# Design review: an antibody Fv against Integrator complex subunit 8-like protein

The surface covered in this review is a patch of helices and loops on the Integrator complex subunit 8-like protein of Dictyostelium discoideum. It is mostly charged and polar, with a few leucines and prolines.

Target sequence: MNKIFGVKIDSQQKKRQQSNKNLTVFNNGRYLIYIGDIHFDRKFHREALRYYLLGCGLETAFYSDPVKTSVTNSKYLTFLSRRIFDCFYFLRAPMQAIVVSQFFGNLNQTCLVSFKIIQEEYYQLDTNYFQYIWELPLLEILLTTFTKQKDLKKIYLINQIISNPIINENNHPDIRKNFIKNTKHNFWKAISSNYLLQ

Starting Fv: VH: QVQLQESGPGLVRPSQTLSLTCTVSGYSISSRYYWSWVRQPPGRGLEWIGYIYYRGSTYYNPSLKSRVTMLRDTSKNQFSLRLSSVTAADTAVYYCAREYLYWSDAFDIWGQGSLVTVSS VL: DIQMTQSPSSLSASVGDRVTITCRASQSISDYLNWYQQKPGKAPKLLIYAASDLQSGVPSRFSGSGSGTDFTFTISSLQPEDIATYYCQQSWSTPYTFGQGTKVEIK

Predicted complex (target, then binder):
């Protein structure tokens, strides 16, 4: 089940091409993901991340409604999620890595890798990304860590998320599923906005 | 290795309650996932009955909701189906299945199935 | 409820033939579409999840494609052990619903 991946772009080349939006009309996002892999193997994590995000954007029609976000649920995108996680980790963006770990398809693995990052990097965790955590065990790890560190602002923010009735496990299952689907979509839009344009 | 095994009576009289148990080995039903029942009348397609969530809440197919109860016994690692007021239309092979939570919510593990016949 | 319409309801093909089954949802279900194989007297077996992703241990001759409302399941080269009934199933919204099934036979 090998698929063809995307077109190579580096950060200097991206700057020269910012006025030219021709890359958005290519319908071969898999090729861009392949170029991302080449950069990743050479340890150019910022460039790899940009190609991965651009390729996912093309495969999902720039994260438009639900047909296009389906790429984030595929098995090969599970593999890609691990690559994107590593990119964020090496770029010192630990909260984004924690969010991406929720895409691994294995909650034990999600909690294991995220617990390590949370213990090592809790002071660097960007609160703007807390809204993208949907796994209750992960929220509990965050809350426990911030309580131990007496970080009142972050405790408040996590408690607001946990107290949200939408996350309540007793709700109609479609409410929780729709929340997760929308949260995934909004996260990909946010990281694409933050990492593709700059 | 996760395995699911259905058990219960193969014959139930009309108007009585059909009762089945799924025994899960290799994984705790209180750890994760949705634990479902699916049935298949002889020679026909599949119908989802409902699930019990790993934290204990339940949801049932609206077409059957008035007659269905699902429970679990976490000490025996079992979840069960009760279907009341059965008729011949409830004759089917009943499967228990695990709904995988992360990726498309597919039923990735199934029991072998248990035929329940509703007959006088 | 989301209605899942499979076609054809049955087909006969020779060993080595390419087999194609379609599934249409009554509303968009994104890629929350799964394919199962059921051999006579056996439980269904998950082959493909998320419209196109191959379950572990499933031979590569099986594939799926589509999103939204129109989905396709393909066996690239039919083998004797592929005689079964195939079901699509949506997992977008409860109640989860299955197609009517497609019975695949050897000529």
């Amino acid at each position: 089940m090998n698929k063809i991946f995307g077109v190579k772009i580096d950060s200097q080349q991206k700057k020269r091409q910012q006025s030219n939006k021709n890359l958005t009309v290519f319908n071969n996002g898999r090729y861009l993901i392949y170029i991302g892999d080449i950069h990743f193997d050479r340890k150019f994590h910022r460039e790899a991340l940009r190609y991965y995000l651009l390729g996912c954007g093309l495969e999902t029609a720039f994260y438009s409604d639900p047909v296009k976000t389906s790429v984030t649920n595929s098995k090969y995108l599970t593999f890609l999620s691990r690559r994107i996680f590593d990119c964020f980790y090496f770029l010192r963006a630990p909260m984004q890595a924690i969010v991406v770990s929720q895409f691994f398809g294995n909650l034990n693995q999600t909690c294991l890798v995220s617990f390590k990052i949370i213990q090592e990097e809790y002071y660097q965790l960007d609160t703007n990304y807390f809204q993208y955590i949907w796994e209750l065990p992960l929220l509990e790890i965050l809350l426990t860590t911030f309580t131990k560190q007496k970080d009142l602002k972050k405790i408040y923010l996590i408690n607001q998320i946990i107290s949200n009735p939408i996350i309540n496990e007793n709700n109609h299952p479609d409410i929780r599923k729709n929340f997760i689907k929308n949260t995934k979509h909004n996260f990909w839009k946010a990281i694409s906005s933050n990492y593709l344009l700059q | 290795q996760v395995q699911l095994q259905e058990s219960g009576p193969g014959l139930v009289r009309p108007s009585q309650t059909l009762s089945l148990t799924c025994t899960v080995s290799g994984y705790s039903i209180s750890s994760r996932y949705y634990w479902s029942w699916v049935r298949q009348p002889p020679g026909r397609g599949l119908e989802w009955i409902g699930y019990i969530y790993y934290r204990g809440s339940t949801y049932y197919n609206p077409s059957l909701k008035s007659r269905v109860t699902m429970l679990r016994d976490t000490s025996k690692n079992q979840f069960s189906l009760r279907l009341s007021s059965v008729t011949a239309a409830d004759t089917a092979v009943y499967y228990c299945a695990r709904e995988y939570l992360y990726w498309s919510d597919a039923f990735d593990i199934w029991g072998q199935g248990s035929l329940v016949t509703v007959s006088s | 409820d989301i209605q899942m319409t499979q076609s054809p309801s049955s087909l006969s093909a020779s060993v080595g033939d390419r087999v194609t089954i379609t599934c249409r949802a009554s509303q968009s279900i994104s890629d929350y579409l799964n394919w199962y194989q059921q051999k006579p007297g056996k439980a269904p077996k998950l082959l493909i999840y998320a419209a196109s992703d191959l379950q572990s241990g499933v031979p590569s001759r099986f594939s799926g494609s589509g999103s939204g409302t129109d989905f396709t399941f393909t066996i690239s080269s039919l083998q004797p052990e592929d005689i079964a009934t195939y079901y699509c199933q949506q997992s977008w919204s409860t109640p989860y619903t299955f197609g009517q099934g497609t019975k695949v036979e050897i000529k």

Binder residues carry H: for the heavy chain or L: for the light chain, and target residues have no prefix. Numbering is sequential along each chain and follows no antibody scheme. All structures and outcomes here are computed predictions of the interface, not measurements.

Candidate 1. H:R55->K and H:Y59->K put lysines into CDR-H2. The starting Fv has no reliable placement on the target, so neither original residue has assignable contacts. As a result of the pair, predicted affinity is neither gained nor lost. The Fv is just as poorly placed, which says little about either position, and the start remains the parent sequence.

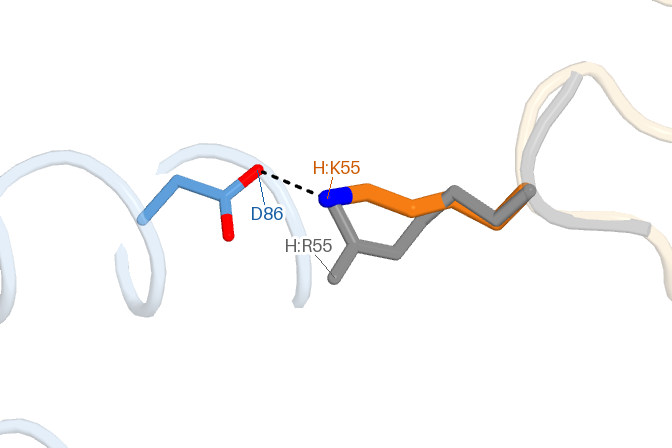
H:R55->K near target D86, with the old binder laid onto the new pose, the old side chain in gray, the new one in orange and target residues in blue. Dashes in these pictures mark polar contacts in a single prediction; the description keeps to bonds found in a majority of the models.

Candidate 2. L:D31->H replaces a CDR-L1 aspartate whose contacts are likewise unknown. On a quick pass, the substitution seems neutral for predicted binding. Trading this negative charge for an imidazole ring leaves the binding mode unresolved, and the parent sequence stays.

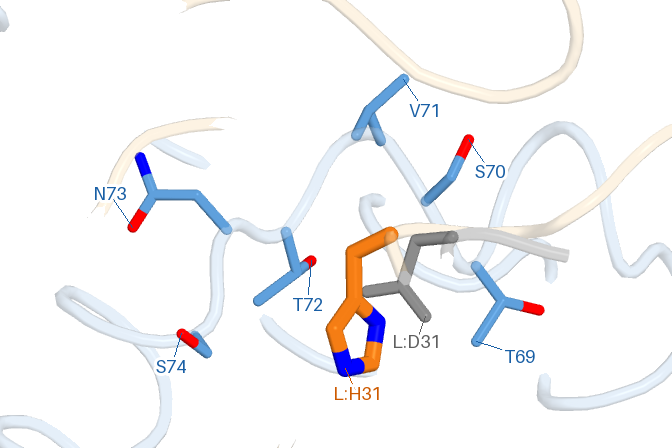
L:D31->H beside the target stretch from T69 to S74.

Candidate 3. H:L101->D and H:D105->E change CDR-H3 residues that have no defined partners in the parent sequence. Predicted binding after these substitutions is greatly improved, and both carry forward. The Fv now has a defined position, yet H:D101 makes no consistent target contact and H:E105 only grazes K177 and K181. These contacts do not explain so large a gain. Replacing a leucine with an acid may reshape the loop or suit a lysine-bearing surface, but neither substitution is tested alone.

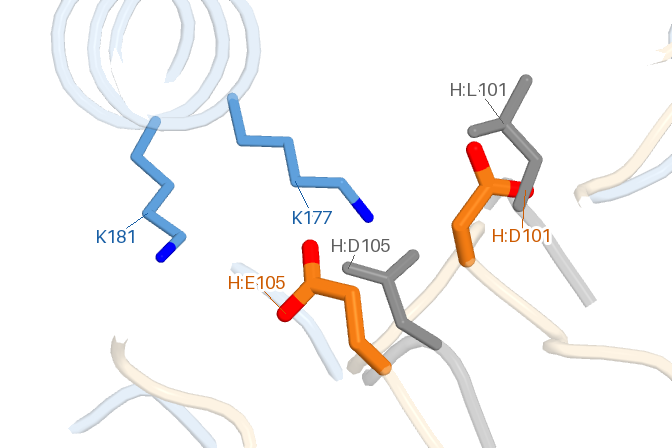
H:D105->E and H:L101->D with target K177 and K181.

Candidate 4. H:Y102->N replaces a CDR-H3 tyrosine that lies against G105 and N106, hydrogen bonds to the L107 backbone and bonds to K184 through its own backbone. As a result of this substitution, much of the predicted affinity is lost. The Fv no longer settles into a dependable position, and the parent sequence stays. Asparagine can hydrogen bond, but it probably lacks the reach and broad ring face needed to cover this target loop.

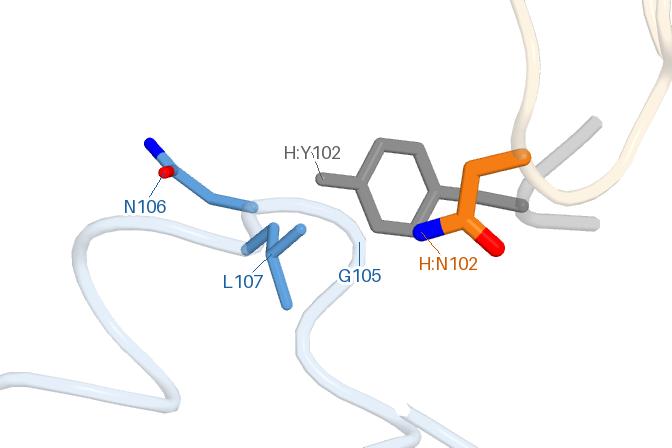
H:Y102->N with target G105, N106 and L107.

Candidate 5. H:E105->D shortens the acid that grazes K177 and K181, while L:S91->Y enlarges a CDR-L3 serine with no regular target partner. At first pass, the pair seems to help predicted binding, and both enter the parent sequence. H:D105 rests against K177 and forms a salt bridge with it, and L:Y91 hydrogen bonds to N73. The shorter acid may position its carboxylate better for the lysine, although either substitution could supply the gain.

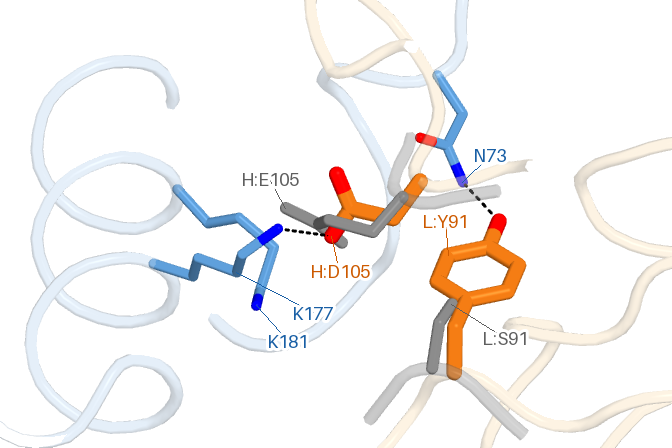
H:E105->D and L:S91->Y with target N73, K177 and K181.

Candidate 6. H:W103->Y, L:Y91->S and L:Y96->W alter both CDR3 loops. In the parent sequence, H:W103 sits against N73 and T78, L:Y91 hydrogen bonds to N73, and L:Y96 hydrogen bonds to K177. Modelled binding after these substitutions is sharply reduced, and none is kept. The placement becomes too uncertain to assign new contacts. Tryptophan at L:96 adds bulk and removes the hydroxyl available to K177, which makes it a plausible cause, but its effect is not isolated.

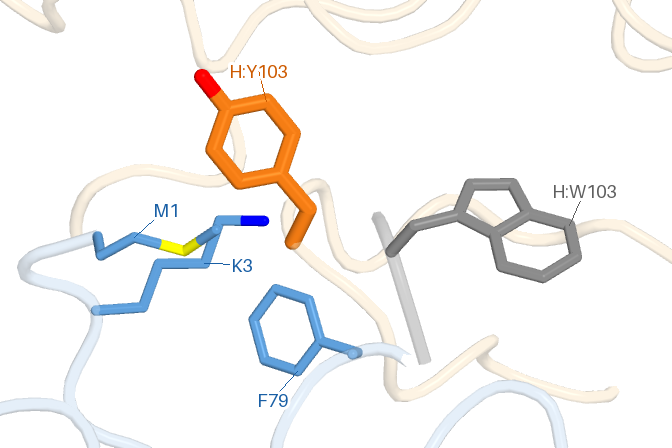
H:W103->Y with target M1, K3 and F79, the old binder laid onto the new pose.

Candidate 7. L:S30->Y enlarges a CDR-L1 serine that brushes K68 and T69, and L:Y91->S removes the tyrosine bonded to N73. As a result, predicted affinity is gained, and this becomes the parent sequence. L:Y30 lies against P66 and T69, while L:S91 has no lasting contact. Elsewhere, H:Y100 gains a hydrogen bond to the G105 backbone, L:W92 meets K181, and L:S93 bonds to D174. The benefit could come from the new ring against proline, or from the smaller L:91 letting CDR-L3 seat more closely.

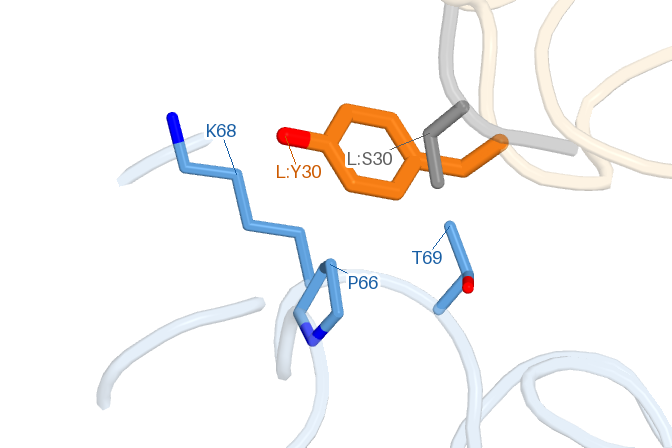
L:S30->Y with target P66, K68 and T69.

Candidate 8. H:S57->Y replaces a CDR-H2 serine that touches E169 and hydrogen bonds to its backbone, and H:W103->Q replaces the tryptophan now resting on S74 and K75. On a quick reading, the pair seems to hurt predicted binding badly, so the parent sequence stays. No trustworthy placement remains. Tyrosine may be too large for the serine's close approach to the backbone, glutamine may be a poor stand-in for an aromatic ring, or both.

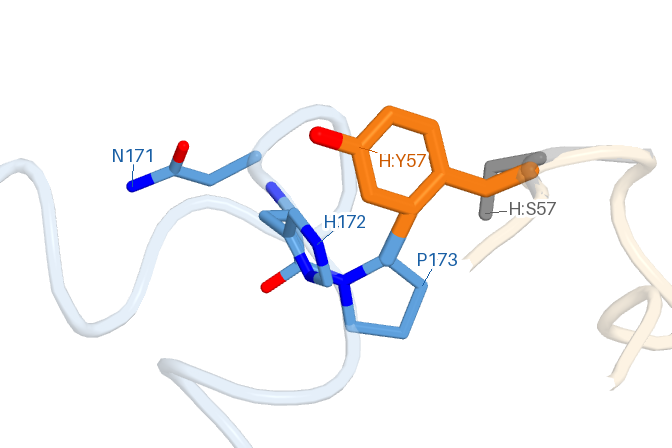
H:S57->Y with target N171, H172 and P173, the old binder laid onto the new pose.

Candidate 9. H:R32->S removes a CDR-H1 arginine that contacts L107 and forms a salt bridge with E135, while H:S104->Q lengthens a residue that just reaches N73. Predicted binding after the pair is about unchanged, and neither is kept. H:S32 still touches L107, and H:Q104 lies against T69, hydrogen bonding to its side chain and backbone. The Fv shifts, bringing CDR-H1 onto N108 and the G105 backbone, while H:Y102 loses its bonds to the N106 and L107 backbones and L:W92 leaves K181. The gains and losses appear to cancel.

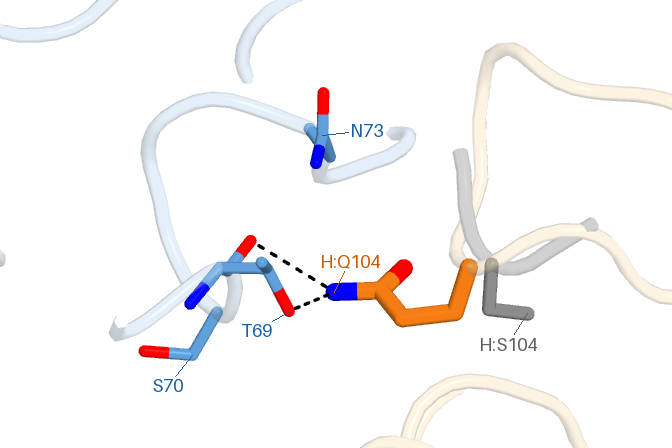
H:S104->Q with target T69, S70 and N73.

Candidate 10. H:S104->G removes the side chain that skims N73, and L:Y30->S removes the ring lying on P66 and T69. As a result of these substitutions, computed affinity is gained, and both pass into the parent sequence. The H:G104 backbone hydrogen bonds to N73, while L:S30 only brushes P66. H:W103 extends its contact to G105 and the L:W92 backbone bonds to K181, though H:Y102 loses its bond to the N106 backbone. Glycine's flexibility may let CDR-H3 fit more closely, but the light-chain substitution could also contribute.

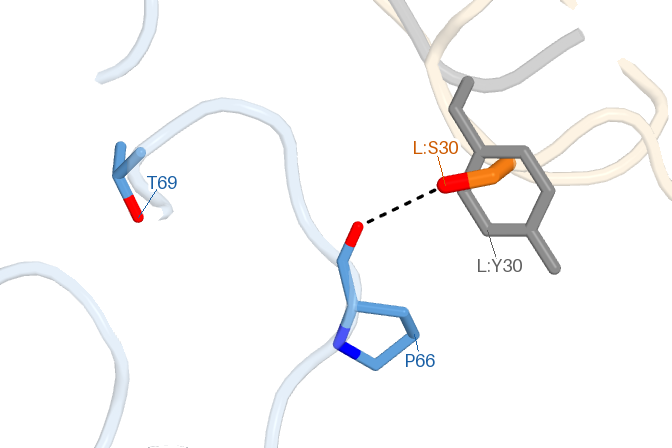
L:Y30->S with target P66 and T69.

Candidate 11. H:R32->N replaces the arginine engaging L107 and E135, and H:W103->Y replaces the tryptophan spanning N73, S74, K75, T78 and G105. At first pass, the pair seems binding-neutral in the prediction, and the parent sequence stays. H:N32 keeps L107 without the salt bridge, and H:Y103 keeps all but G105. H:Y33, H:S57 and L:S30 pick up contacts, while H:Y102 loses interactions with N106, L107 and K184. A smaller aromatic ring apparently covers most of what tryptophan does here.

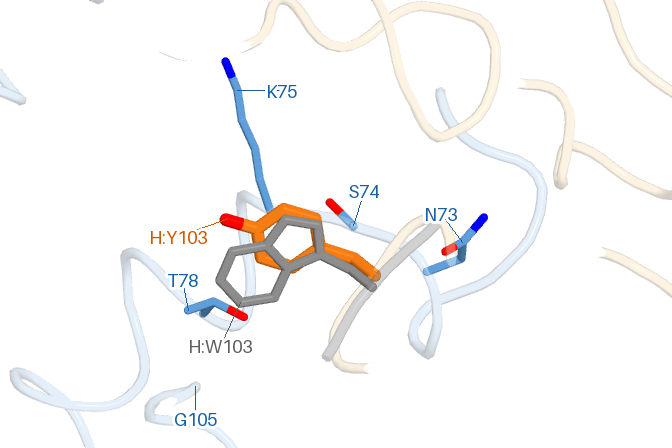
H:W103->Y with target N73, S74, K75, T78 and G105.

Candidate 12. H:W103->Y replaces the same tryptophan, now alongside L:A50->Y at a CDR-L2 alanine in faint contact with N73. Expected binding after these substitutions is essentially unchanged, and neither carries forward. H:Y103 contacts N73 and T78 and hydrogen bonds to T78 and the F103 backbone. L:Y50 covers S70 and N73 and bonds to the S70 backbone. H:G104 and L:D31 lose their bonds to N73, and L:Y32 trades packing there for a hydrogen bond. The tyrosines seem mainly to redistribute contacts around an already occupied asparagine.

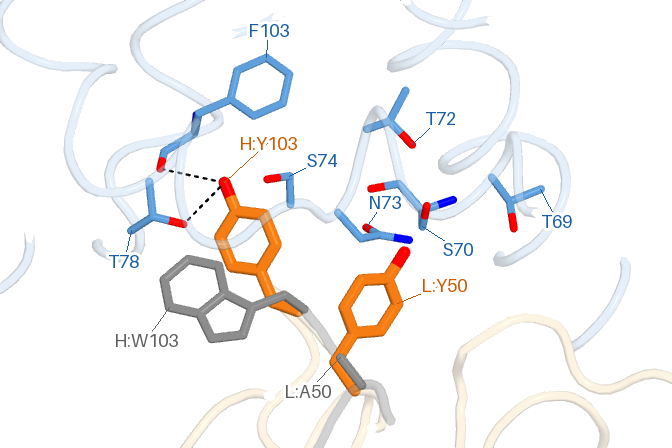
H:W103->Y and L:A50->Y with target residues including S70, N73, T78 and F103.

Candidate 13. L:D53->N neutralizes a CDR-L2 aspartate at the fringe of N73, S74 and K75. As a result, predicted affinity is neither clearly gained nor lost, and the parent sequence stays. L:N53 hydrogen bonds to S74, L:S30 reaches V67 and K68, and L:Y49 bonds to the K75 backbone. Meanwhile H:Y53, L:W92 and L:T94 give up interactions with R176, K181 and P173, respectively. Gains on one side of the site probably offset losses on the other.

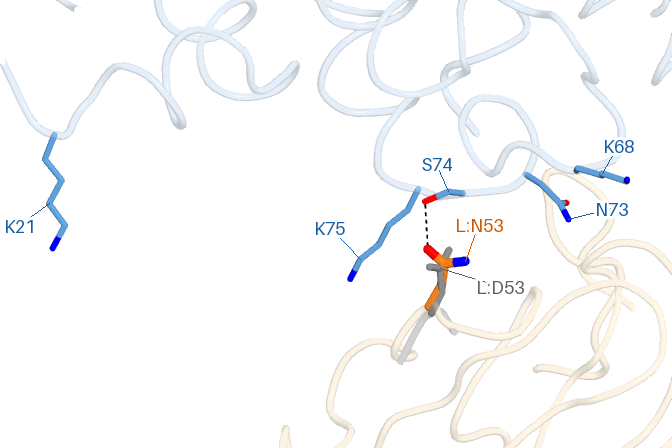
L:D53->N with target K21, K68, N73, S74 and K75.

Candidate 14. H:S30->R changes a CDR-H1 serine with no stable contact, H:W103->Y changes the tryptophan covering N73 to K75, T78 and G105, and L:S30->V changes the serine brushing P66. On a quick pass, the set seems neutral for modelled binding, and it is not kept. H:R30 finds no steady partner, H:Y103 again keeps all but G105, and L:V30 rests on K68 and T69. Hydrogen bonds rearrange elsewhere, with H:Y53 replacing H:Y34 at R176. The extra packing at the edge appears to bring no net benefit.

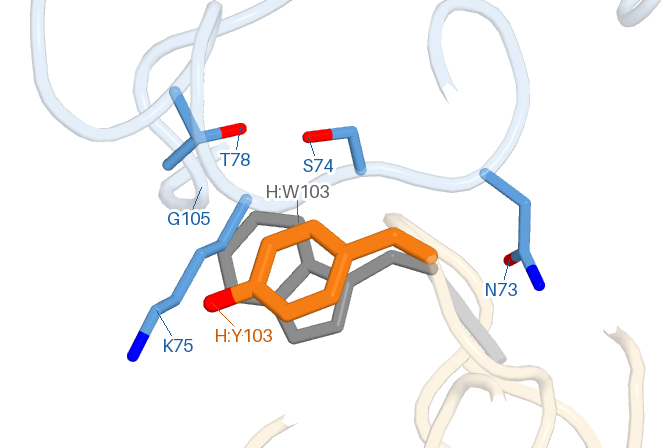
H:W103->Y with target N73 to K75, T78 and G105.

The best design overall is candidate 10: VH: QVQLQESGPGLVRPSQTLSLTCTVSGYSISSRYYWSWVRQPPGRGLEWIGYIYYRGSTYYNPSLKSRVTMLRDTSKNQFSLRLSSVTAADTAVYYCAREYDYWGDAFDIWGQGSLVTVSS VL: DIQMTQSPSSLSASVGDRVTITCRASQSISDYLNWYQQKPGKAPKLLIYAASDLQSGVPSRFSGSGSGTDFTFTISSLQPEDIATYYCQQSWSTPYTFGQGTKVEIK

Its interface is confidently modelled and its predicted binding is far better than that of the start, yet it differs only by H:L101->D and H:S104->G. Positions H:105, L:30 and L:91 all return to their starting residues.

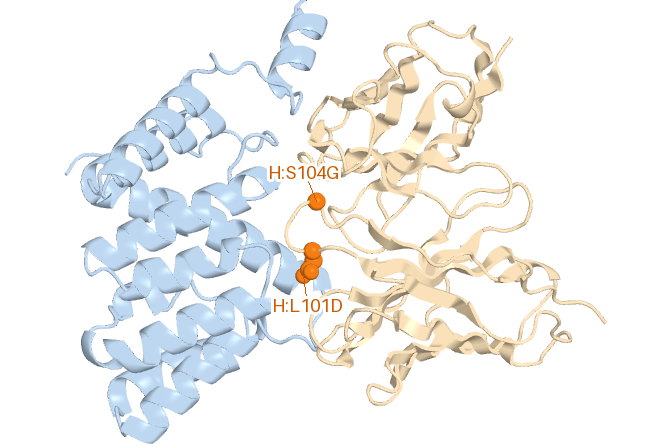
The whole final complex, with the target in pale blue, the binder in pale orange and the side chains that differ from the start as orange spheres.

The predictions favor a CDR-H3 that combines aromatic rings with acids. The clearest case is tyrosine at H:102, lying across G105 to L107. H:103 suits an aromatic ring against N73 and T78, with tyrosine faring about as well as tryptophan in several combinations. Glycine at H:104 offers its backbone to N73, and aspartate at H:105 joins H:E99 and L:Y96 around K177. Aspartate at H:101 appears in every improved candidate, although any role it has seems indirect.

Around that loop, the favored model pairs H:R55 with E140 and E169 and sets the small H:S57 against the E169 backbone. Tyrosines at H:34, H:51, H:53 and H:59 cover H172, P173 and R176. L:D31 and L:Y32 meet N73, L:W92 lies on K181, and L:S93 and L:T94 hydrogen bond to D174. Most of these positions are untested in a well-placed Fv.

The predictions argue against asparagine at H:102 and, less certainly because the substitutions come in groups, against glutamine at H:103 or added bulk at H:57 and L:96. The H:R32 salt bridge to E135 appears replaceable. New contacts along K68 to S74 can come with losses elsewhere, so the predictions favor them only where the rest of the interface holds.